# Mutating a minibinder against an ArsR family regulator

The target was an ArsR family transcriptional regulator from the Terrabacteria group, possibly just one domain of the protein. Every statement about binding here rests on calculations of modelled complexes, and neither structures nor outcomes were measured.

Target sequence: MEGTGNDTPLDQGQLGALCSLEDSTRLRLYTYVAEAGEPVTRDQAAAALDIDRSLAAYHLDKLANEGLLVPSFARPEGRGGPGAGRPAKHYARADREFAVSLPPRDYRLAAELFARAAAADATGTVRGALEQAATRMGRELAADGADLHDQLRQQGFAPYDDGDTVWLRNCPFHQLAREHTALVCGMNLALLTGMTEALNTEVNPRLDPGPDRCCVTLET

Starting design: MLYIRIILSSSGFPFLQLTTYPDGGDIDEEALRRVIRIIRELADLYASRDRDRDRLERLVRELQDIADDVRRRNRDRSFFILVQIID

The two are predicted to dock like this:
């Protein structure tokens, strides 16, 4: 019987993938690729780490097989037509979450089921109840006298203050928000509204979607 | 961004969550190596059904120490380790 989910195959695979980074060369290669901002070749990675190309290729392929990197093929820029070199294998950081729980837990599946149920409810009653619960939870999470930035950091939002706006560089609900944007971002807005009200801050949570960040901003 | 969230259960084995996100940023390679080693040791302890409470407490303290150290060094950076205790 194929993986029946009895040991939470998603958690086992993600644990194995993350533990593969225990090898110091593989961790250095992963870090280099993850920080590069653009896909990198085996030659670039080998040169960056001052290691043999064959060793770099071995570890990069293992990282790709574990799902931590995504391989692609592209020709070097500025080369085309007859006589151009073969497309070279490139690697980039995978665009997905890796989450590990010990003991194994499948909170992502449960969250997806709740999101689908709320989306299927044409009356909006479930969404309304969710937003009310989120607002209450936000107030409860606001510890007495807690600093707003510390509280946001504890919840995983990665706040960045540019003087006029507190930007949230991470959304702890990232994957769920990608699949159920309106529902999850509404929930998140309610959560942050409760939190900021309880902290008596003068910031105003607003929906302001943008790339590579949380859909909620806190405007002063 | 590399975000590491460690949730400690008062009644059982720690619940650990390590999340990577597509937006880049600085990675504290040494901190990440230490955390991954501890995650593997916690997984081994869980798999062995070993009830070595002293070893579990040492690993949890080491995680907390790493998180505190990273917080001091990387306060405004894209690499975060957060330890939460849930009663």
């Amino acid at each position: 019987m194929e993986g029946t989910g009895n040991d939470t195959p998603l958690d086992q695979g993600q644990l194995g993938a993350l533990c593969s980074l225990e090898d110091s060369t593989r961790l250095r290669l992963y870090t280099y690729v993850a920080e590069a901002g653009e896909p990198v070749t085996r030659d670039q990675a080998a040169a960056a780490l001052d290691i043999d190309r064959s060793l770099a290729a071995y570890h990069l392929d293992k990282l790709a097989n574990e799902g931590l990197l995504v391989p692609s093929f592209a020709r070097p820029e500025g080369r085309g037509g007859p006589g151009a070199g073969r497309p070279a294998k490139h690697y980039a950081r995978a665009d997905r979450e890796f989450a590990v729980s010990l003991p194994p837990r499948d909170y992502r599946l449960a969250a997806e089921l709740f999101a689908r149920a709320a989306a299927a409810d044409a009356t909006g009653t479930v969404r309304g109840a969710l937003e009310q619960a989120a607002t209450r939870m936000g107030r409860e999470l606001a510890a007495d006298g807690a600093d707003l930035h510390d509280q946001l950091r504890q919840q995983g939002f990665a706040p960045y203050d540019d003087g006029d706006t507190v930007w949230l560089r991470n959304c702890p609900f990232h994957q769920l928000a990608r699949e159920h944007t309106a529902l999850v971002c509404g929930m998140n807005l309610a959560l942050l509204t409760g939190m900021t009200e309880a902290l008596n801050t003068e910031v105003n949570p607003r929906l302001d979607p943008g790339p590579d960040r949380c859909c909620v901003t806190l405007e002063t | 961004m590399l975000y590491i969230r460690i949730i400690l259960s008062s009644s059982g084995f720690p619940f650990l969550q390590l999340t990577t996100y597509p937006d880049g940023g600085d990675i504290d390679e040494e901190a990440l190596r230490r955390v991954i080693r501890i995650i593997r040791e916690l997984a081994d302890l869980y798999a062995s059904r070993d009830r070595d409470r002293d070893r579990l407490e040492r690993l949890v303290r080491e995680l907390q120490d790493i998180a505190d150290d990273v917080r001091r060094r990387n306060r405004d950076r894209s690499f975060f380790i957060l330890v939460q205790i849930i009663d």

The 87-residue minibinder began with its second strand lying along the target strand around F98 to S101, joined to it by backbone hydrogen bonds. The loop that followed reached target R93, T31 and E35. The binder's first helix rested on the target's helical residues C19, L21, E22 and L27, with binder R40 forming a salt bridge to E22. Each step mutated the running best, which at first was this design.

Step 1. P22L and R75P together left predicted affinity about the same. Binder loop residue P22 had packed against target D95 and hydrogen-bonded through its backbone to R93. In a shifted pose, the leucine only grazed a patch including target Y30 and F98. Proline at binder position 75 removed a positive charge near target R153 but found no lasting contact. Neither mutation was kept.

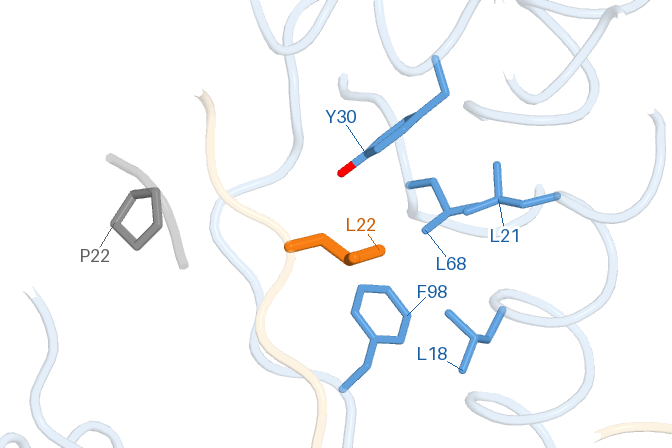
P22L near target L18, L21, Y30, L68 and F98, with the old binder laid onto the new pose, the old side chain gray, the new one orange and target residues blue. Dashes in these pictures mark polar contacts in a single prediction; the text counts only contacts that most of the models share.

Step 2. I27G was predicted to be harmful and was dropped. This binder loop isoleucine had packed on target T31 and E35, with a backbone hydrogen bond to E35. The variant could not be placed reliably, but glycine would remove the packing and loosen the loop, and either might explain the loss.

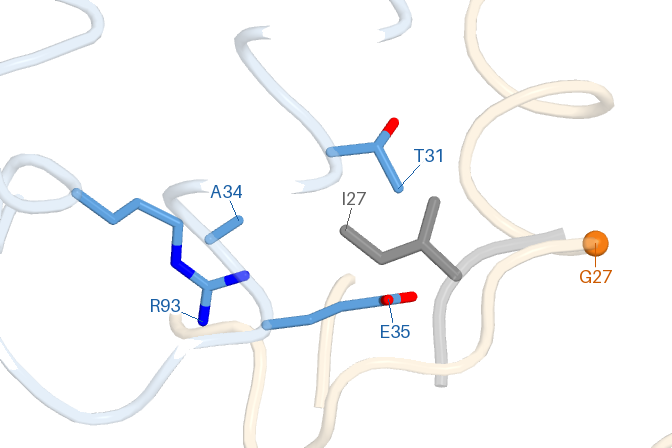
I27G laid onto the earlier pose, beside target T31, A34, E35 and R93.

Step 3. T20M gave a better predicted binder and became the running best. On the binder's second strand, threonine had hydrogen-bonded to the backbone of target R96. Methionine instead packed against target L18, Y30 and F98 and paired its backbone with F98. Its long, flexible, nonpolar side chain probably suited a hydrophobic patch that threonine could not reach.

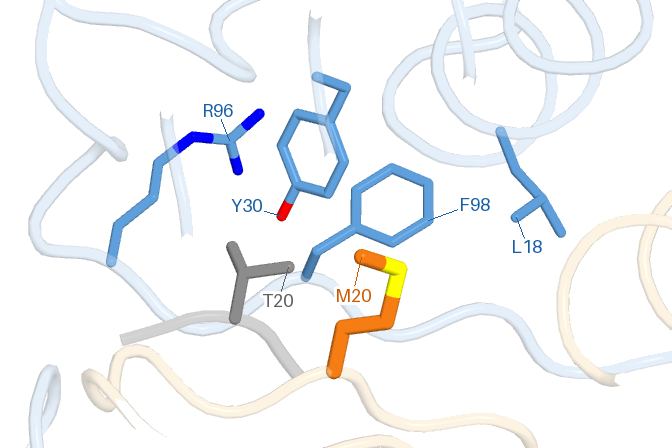
T20M among target L18, Y30, R96 and F98.

Step 4. D23G was predicted to be harmless, though no improvement, and was not kept. Aspartate and glycine at this binder loop position made the same backbone hydrogen bond to target R93, suggesting that the side chain contributed little.

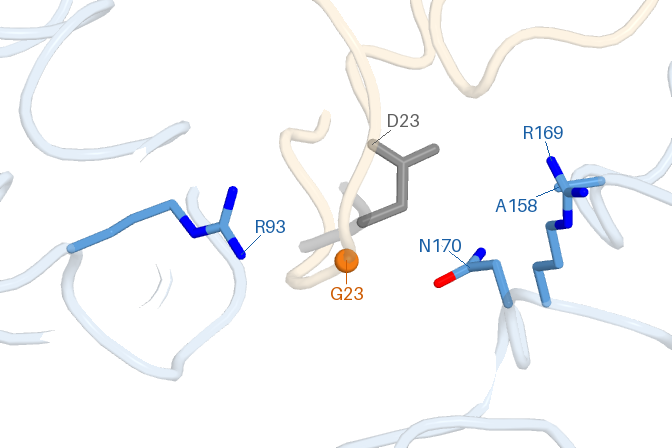
D23G with target R93, A158, R169 and N170.

Step 5. I27L with L42I made no real difference to predicted affinity, and the running best stood. Leucine at binder position 27 preserved the packing on target T31 and the backbone bond to E35, and also touched Y30. Position 42, in the binder's first helix, only brushed target L102 before and after. Exchanging similar hydrophobic side chains appeared to be tolerated.

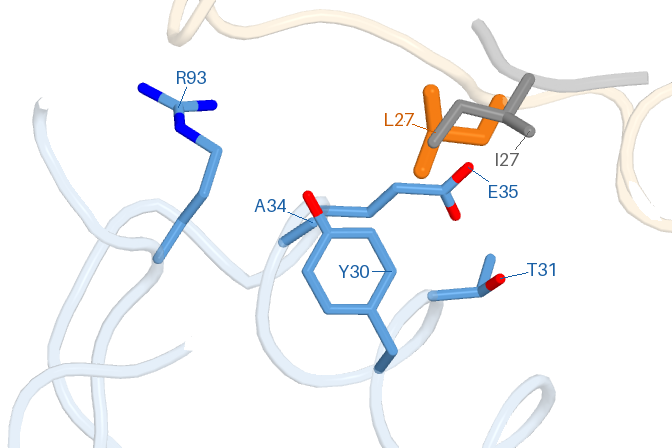
I27L beside target Y30, T31, A34, E35 and R93.

Step 6. I36R was expected to reduce affinity sharply and was discarded. From the binder's first helix, I36 had packed against target L18, L21 and E22. No dependable pose emerged for the variant. A long, charged side chain was probably hard to accommodate against the leucines, even with a glutamate nearby.

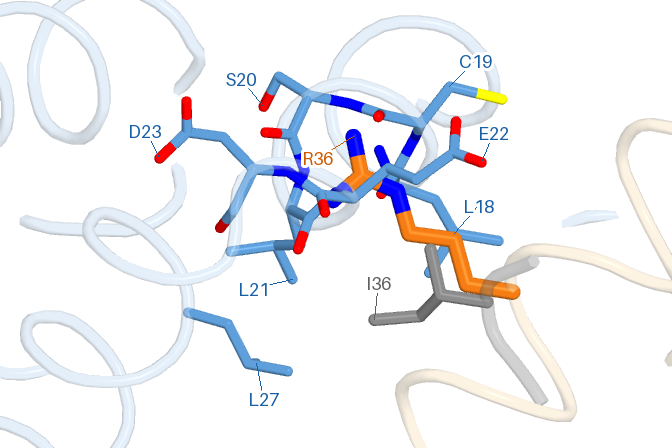
I36R laid onto the earlier pose, facing target L18, C19, L21, E22 and L27.

Step 7. I36Y and L82N brought a large predicted loss and were set aside. Again the model could not settle on a pose. Binder L82, on the third strand, had scarcely reached target Q154, so crowding by tyrosine at the I36 site was a plausible cause. Asparagine might also have weakened the binder's own fold, and the two effects could not be separated.

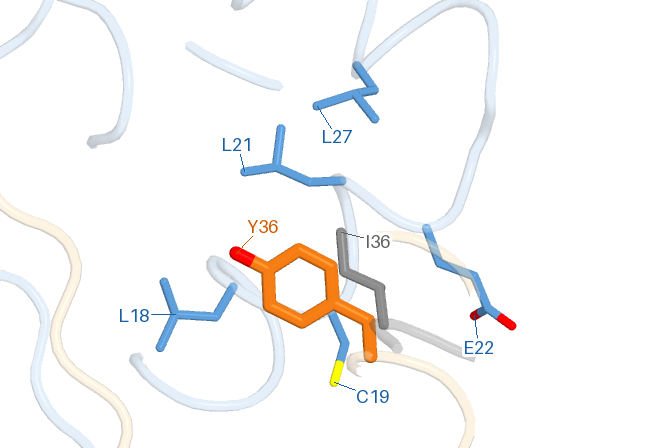
I36Y with target L18, C19, L21, E22 and L27.

Step 8. L18R with R40V produced a far poorer predicted binder, which was rejected. Binder L18 had paired its backbone with target V100, while binder R40 had packed on target C19 and formed the salt bridge to E22. With no trustworthy pose, the cause remained open: arginine put a charge into the paired strand near nonpolar residues, and valine could not form the salt bridge.

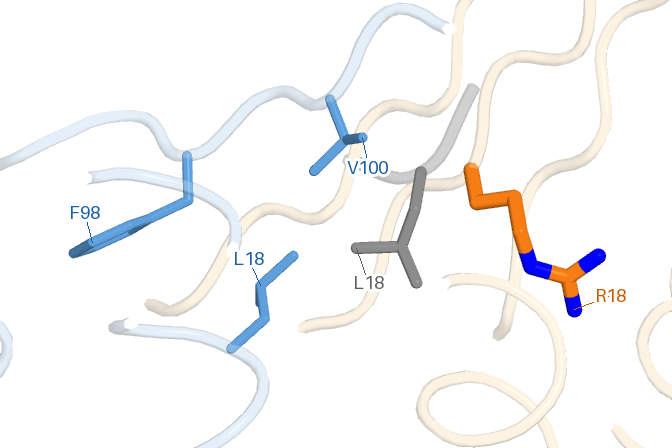
The binder's L18R mutation near target L18, F98 and V100.

Step 9. M20K and D23S were predicted to be very harmful and were not carried forward. The variant's placement was uncertain. Binder position 23 had already tolerated losing its side chain, so suspicion fell mainly on lysine, which would bring a charge to the hydrophobic patch of target L18, Y30 and F98. Neither mutation was tested alone.

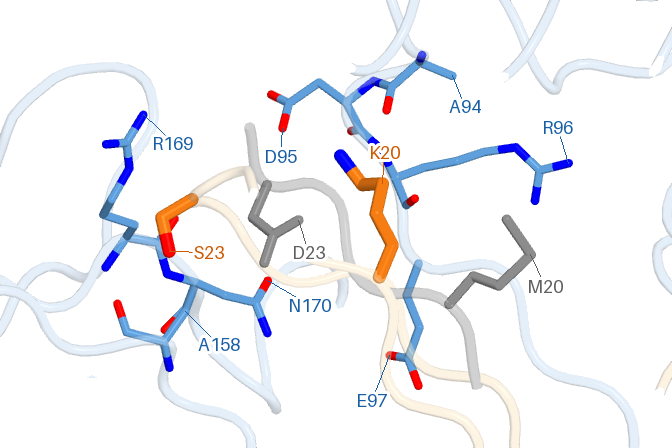
M20K and D23S laid onto the earlier pose, near target A94 to E97, A158, R169 and N170.

Step 10. D23M with I36T was expected to reduce affinity, so the running best stayed. Methionine at binder position 23 retained the backbone bond to target R93. Threonine at position 36 still touched target L21 but lost L18 and E22. The smaller, more polar residue probably filled that site less well, although the pairing left this an inference.

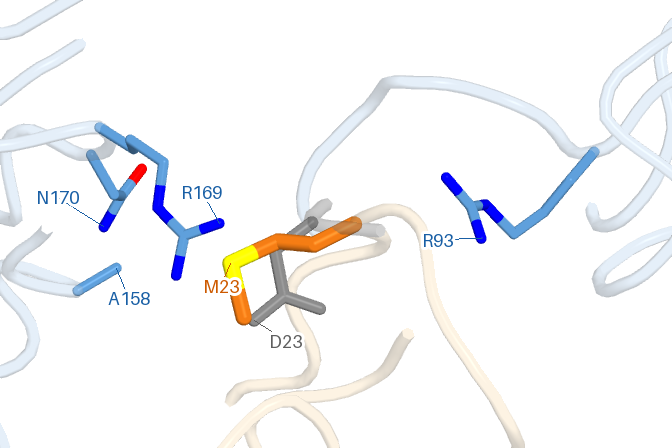
D23M with target R93, A158, R169 and N170.

Step 11. F15E and D23G delivered a large predicted gain, and both entered the running best. On the binder's second strand, F15 had lain against target S101, L102, P103 and R105. Glutamate kept the contact with P103 and formed a salt bridge with R105, while binder G23 preserved the backbone bond to R93. Because D23G alone had been neutral on the same background, F15E probably supplied the gain. Complementing the arginine's charge seemed more valuable here than broad aromatic packing.

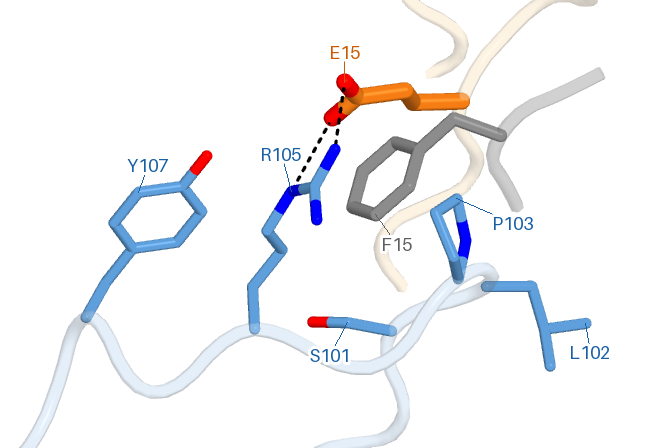
F15E beside target S101, L102, P103, R105 and Y107.

Step 12. Y21H with P22T was expected to enhance affinity, and both were carried forward. At the end of the binder's second strand, Y21 had packed on target E97, N170 and P172; histidine packed on E97 and H174. Binder P22 had rested against target D95, R96, E97 and H174. Threonine hydrogen-bonded to the backbones of target A94 and R96, bonded through its own backbone to R93 and R96, and packed on F98. Unlike proline, it offered a hydroxyl and a backbone NH, a plausible advantage, though the credit belonged to the pair.

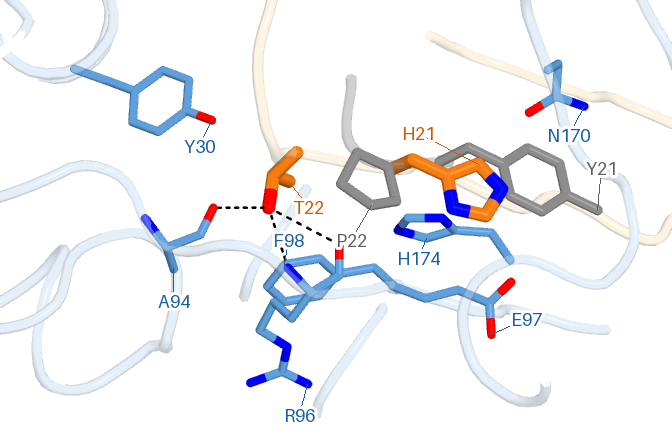
P22T and Y21H among target Y30, A94, R96, E97, F98, N170 and H174.

Step 13. L18V and R75P were predicted to be neutral and were not retained. Valine, which suits strands, maintained the backbone pairing between binder position 18 and target V100. Binder position 75 had no persistent target contact as either arginine or proline.

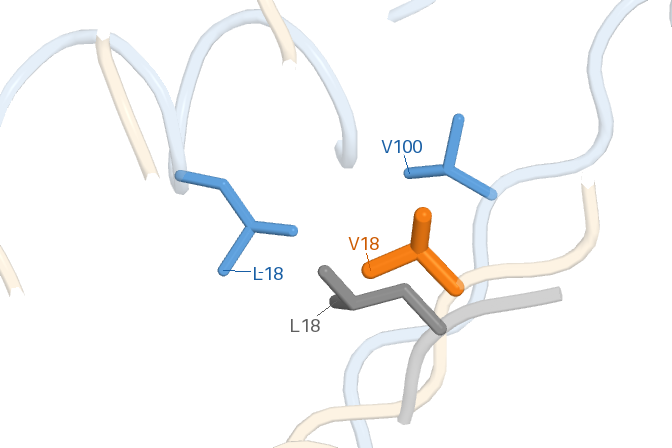
The binder's L18V mutation with target L18 and V100.

Step 14. L16R with I27L caused a large predicted loss and was discarded. Binder L16 had packed on target L102 and paired with its backbone. Arginine held neither contact, the pose moved, and the neighbouring bond from binder L18 to target V100 disappeared. Leucine at binder position 27 kept most of the earlier contacts and had been tolerated in step 5, so disruption of the strand by L16R was the likelier explanation.

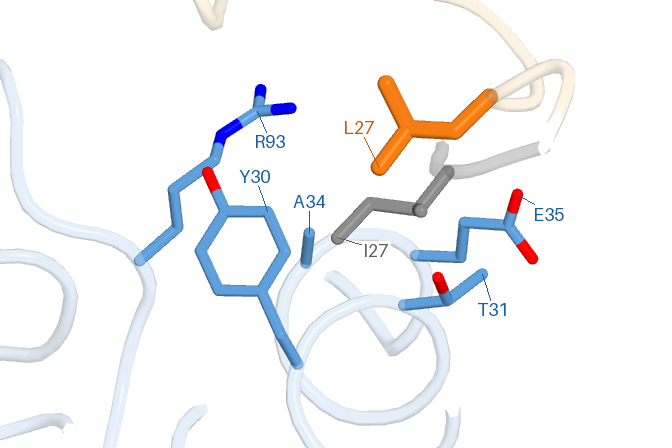
I27L next to target Y30, T31, A34, E35 and R93.

Step 15. T22L made a poorer predicted binder and was dropped. Leucine in this binder loop packed on target Y30 and F98 and still made backbone bonds, including those to R93 and R96. It lacked threonine's hydroxyl, however, and the side-chain bonds to the backbones of target A94 and R96 vanished. The added nonpolar contact apparently did not compensate.

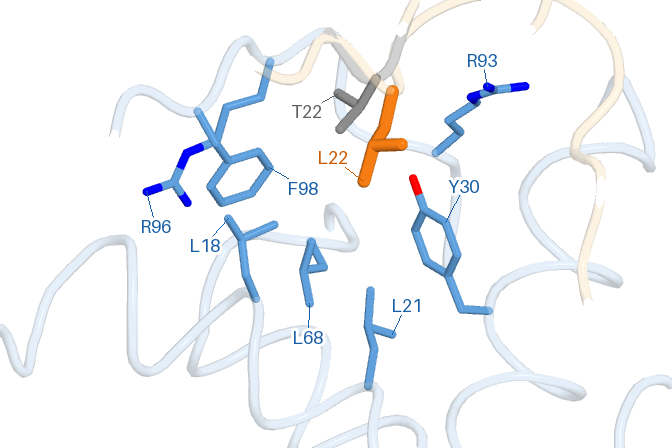
T22L among target L18, L21, Y30, L68, R93, R96 and F98.

Step 16. T19L combined with T22L was predicted to be harmful, leaving the running best unchanged. On the binder's second strand, leucine at position 19 added target A99 to threonine's contact with E97. Leucine at position 22 touched target Y30 and kept the bond to R93, but lost A94, R96 and F98. T22L alone had already given a loss, and T19L did not rescue it.

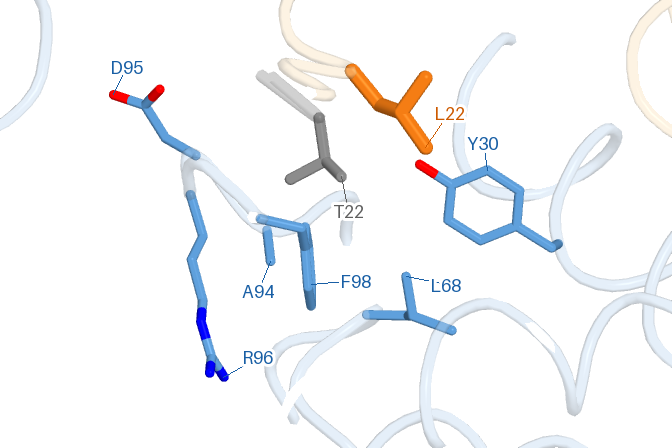
T22L with target Y30, L68, A94, D95, R96 and F98.

Step 17. G24E and R33Y left expected affinity essentially unchanged and were not adopted. Glutamate in the binder loop made the same backbone bond to target R93 as glycine, without forming a salt bridge. Tyrosine in the binder's first helix kept arginine's contact with target L27 and added E22, to no evident benefit.

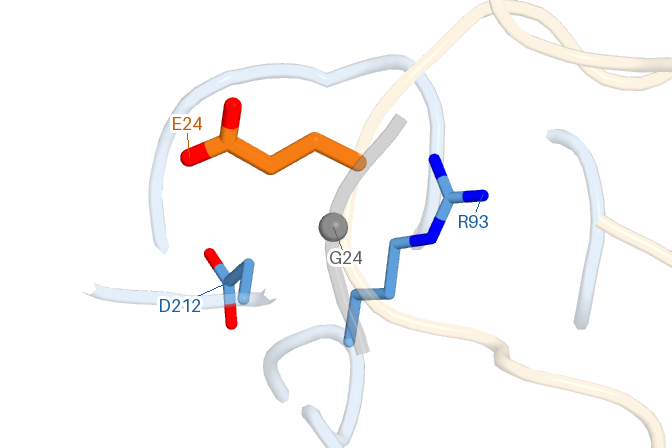
G24E near target R93 and D212.

Step 18. I27N was expected to reduce affinity greatly and was rejected. Binder I27 had packed on target Y30, T31 and R93, with its backbone bonded to E35. Asparagine lost that bond and only skimmed target T31, A34 and E35. Together with the glycine and leucine variants, this suggested that the loop needed a sizeable hydrophobic anchor here.

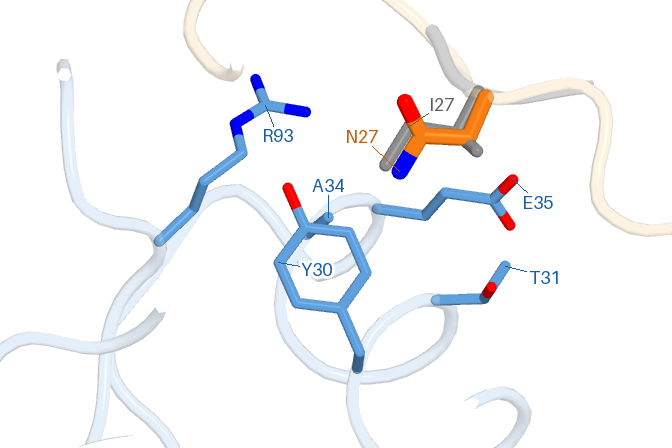
I27N beside target Y30, T31, A34, E35 and R93.

The best design overall came from step 12 and carried F15E, T20M, Y21H, P22T and D23G. It had a confidently modelled interface and was a far better predicted binder than the starting design.

Final design: MLYIRIILSSSGFPELQLTMHTGGGDIDEEALRRVIRIIRELADLYASRDRDRDRLERLVRELQDIADDVRRRNRDRSFFILVQIID

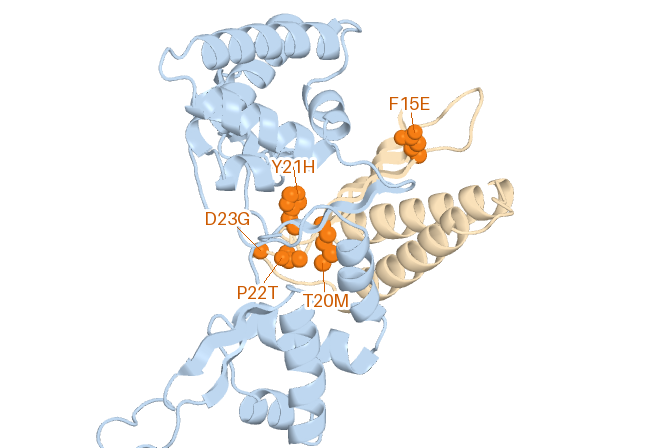
The whole final complex, with the target pale blue, the binder pale orange and the side chains that differ from the start shown as orange spheres.

For this target, the predictions favored a binder strand paired with the backbone of target F98, V100 and L102. Along it, they favored glutamate at binder position 15 facing target R105, nonpolar residues at 16 and 18, and methionine at 20 against target L18 and its hydrophobic neighbours. In the following loop, they favored threonine at 22, adopted together with histidine at 21, to bond with the backbone of target A94 and R96. Position 27 suited isoleucine or leucine against target Y30 and T31. On the binder's helix, isoleucine at 36 was preferred to every replacement tried, and R40 kept its salt bridge to target E22, though its contribution was never isolated. Binder positions 23, 24, 33 and 75 appeared more permissive.

The predictions argued against glycine or asparagine at binder position 27, leucine in place of threonine at 22, and charged, bulky aromatic or small polar residues at 36. They also disfavored positive charges at 16, 18 and 20, although each of those was tried only alongside another mutation.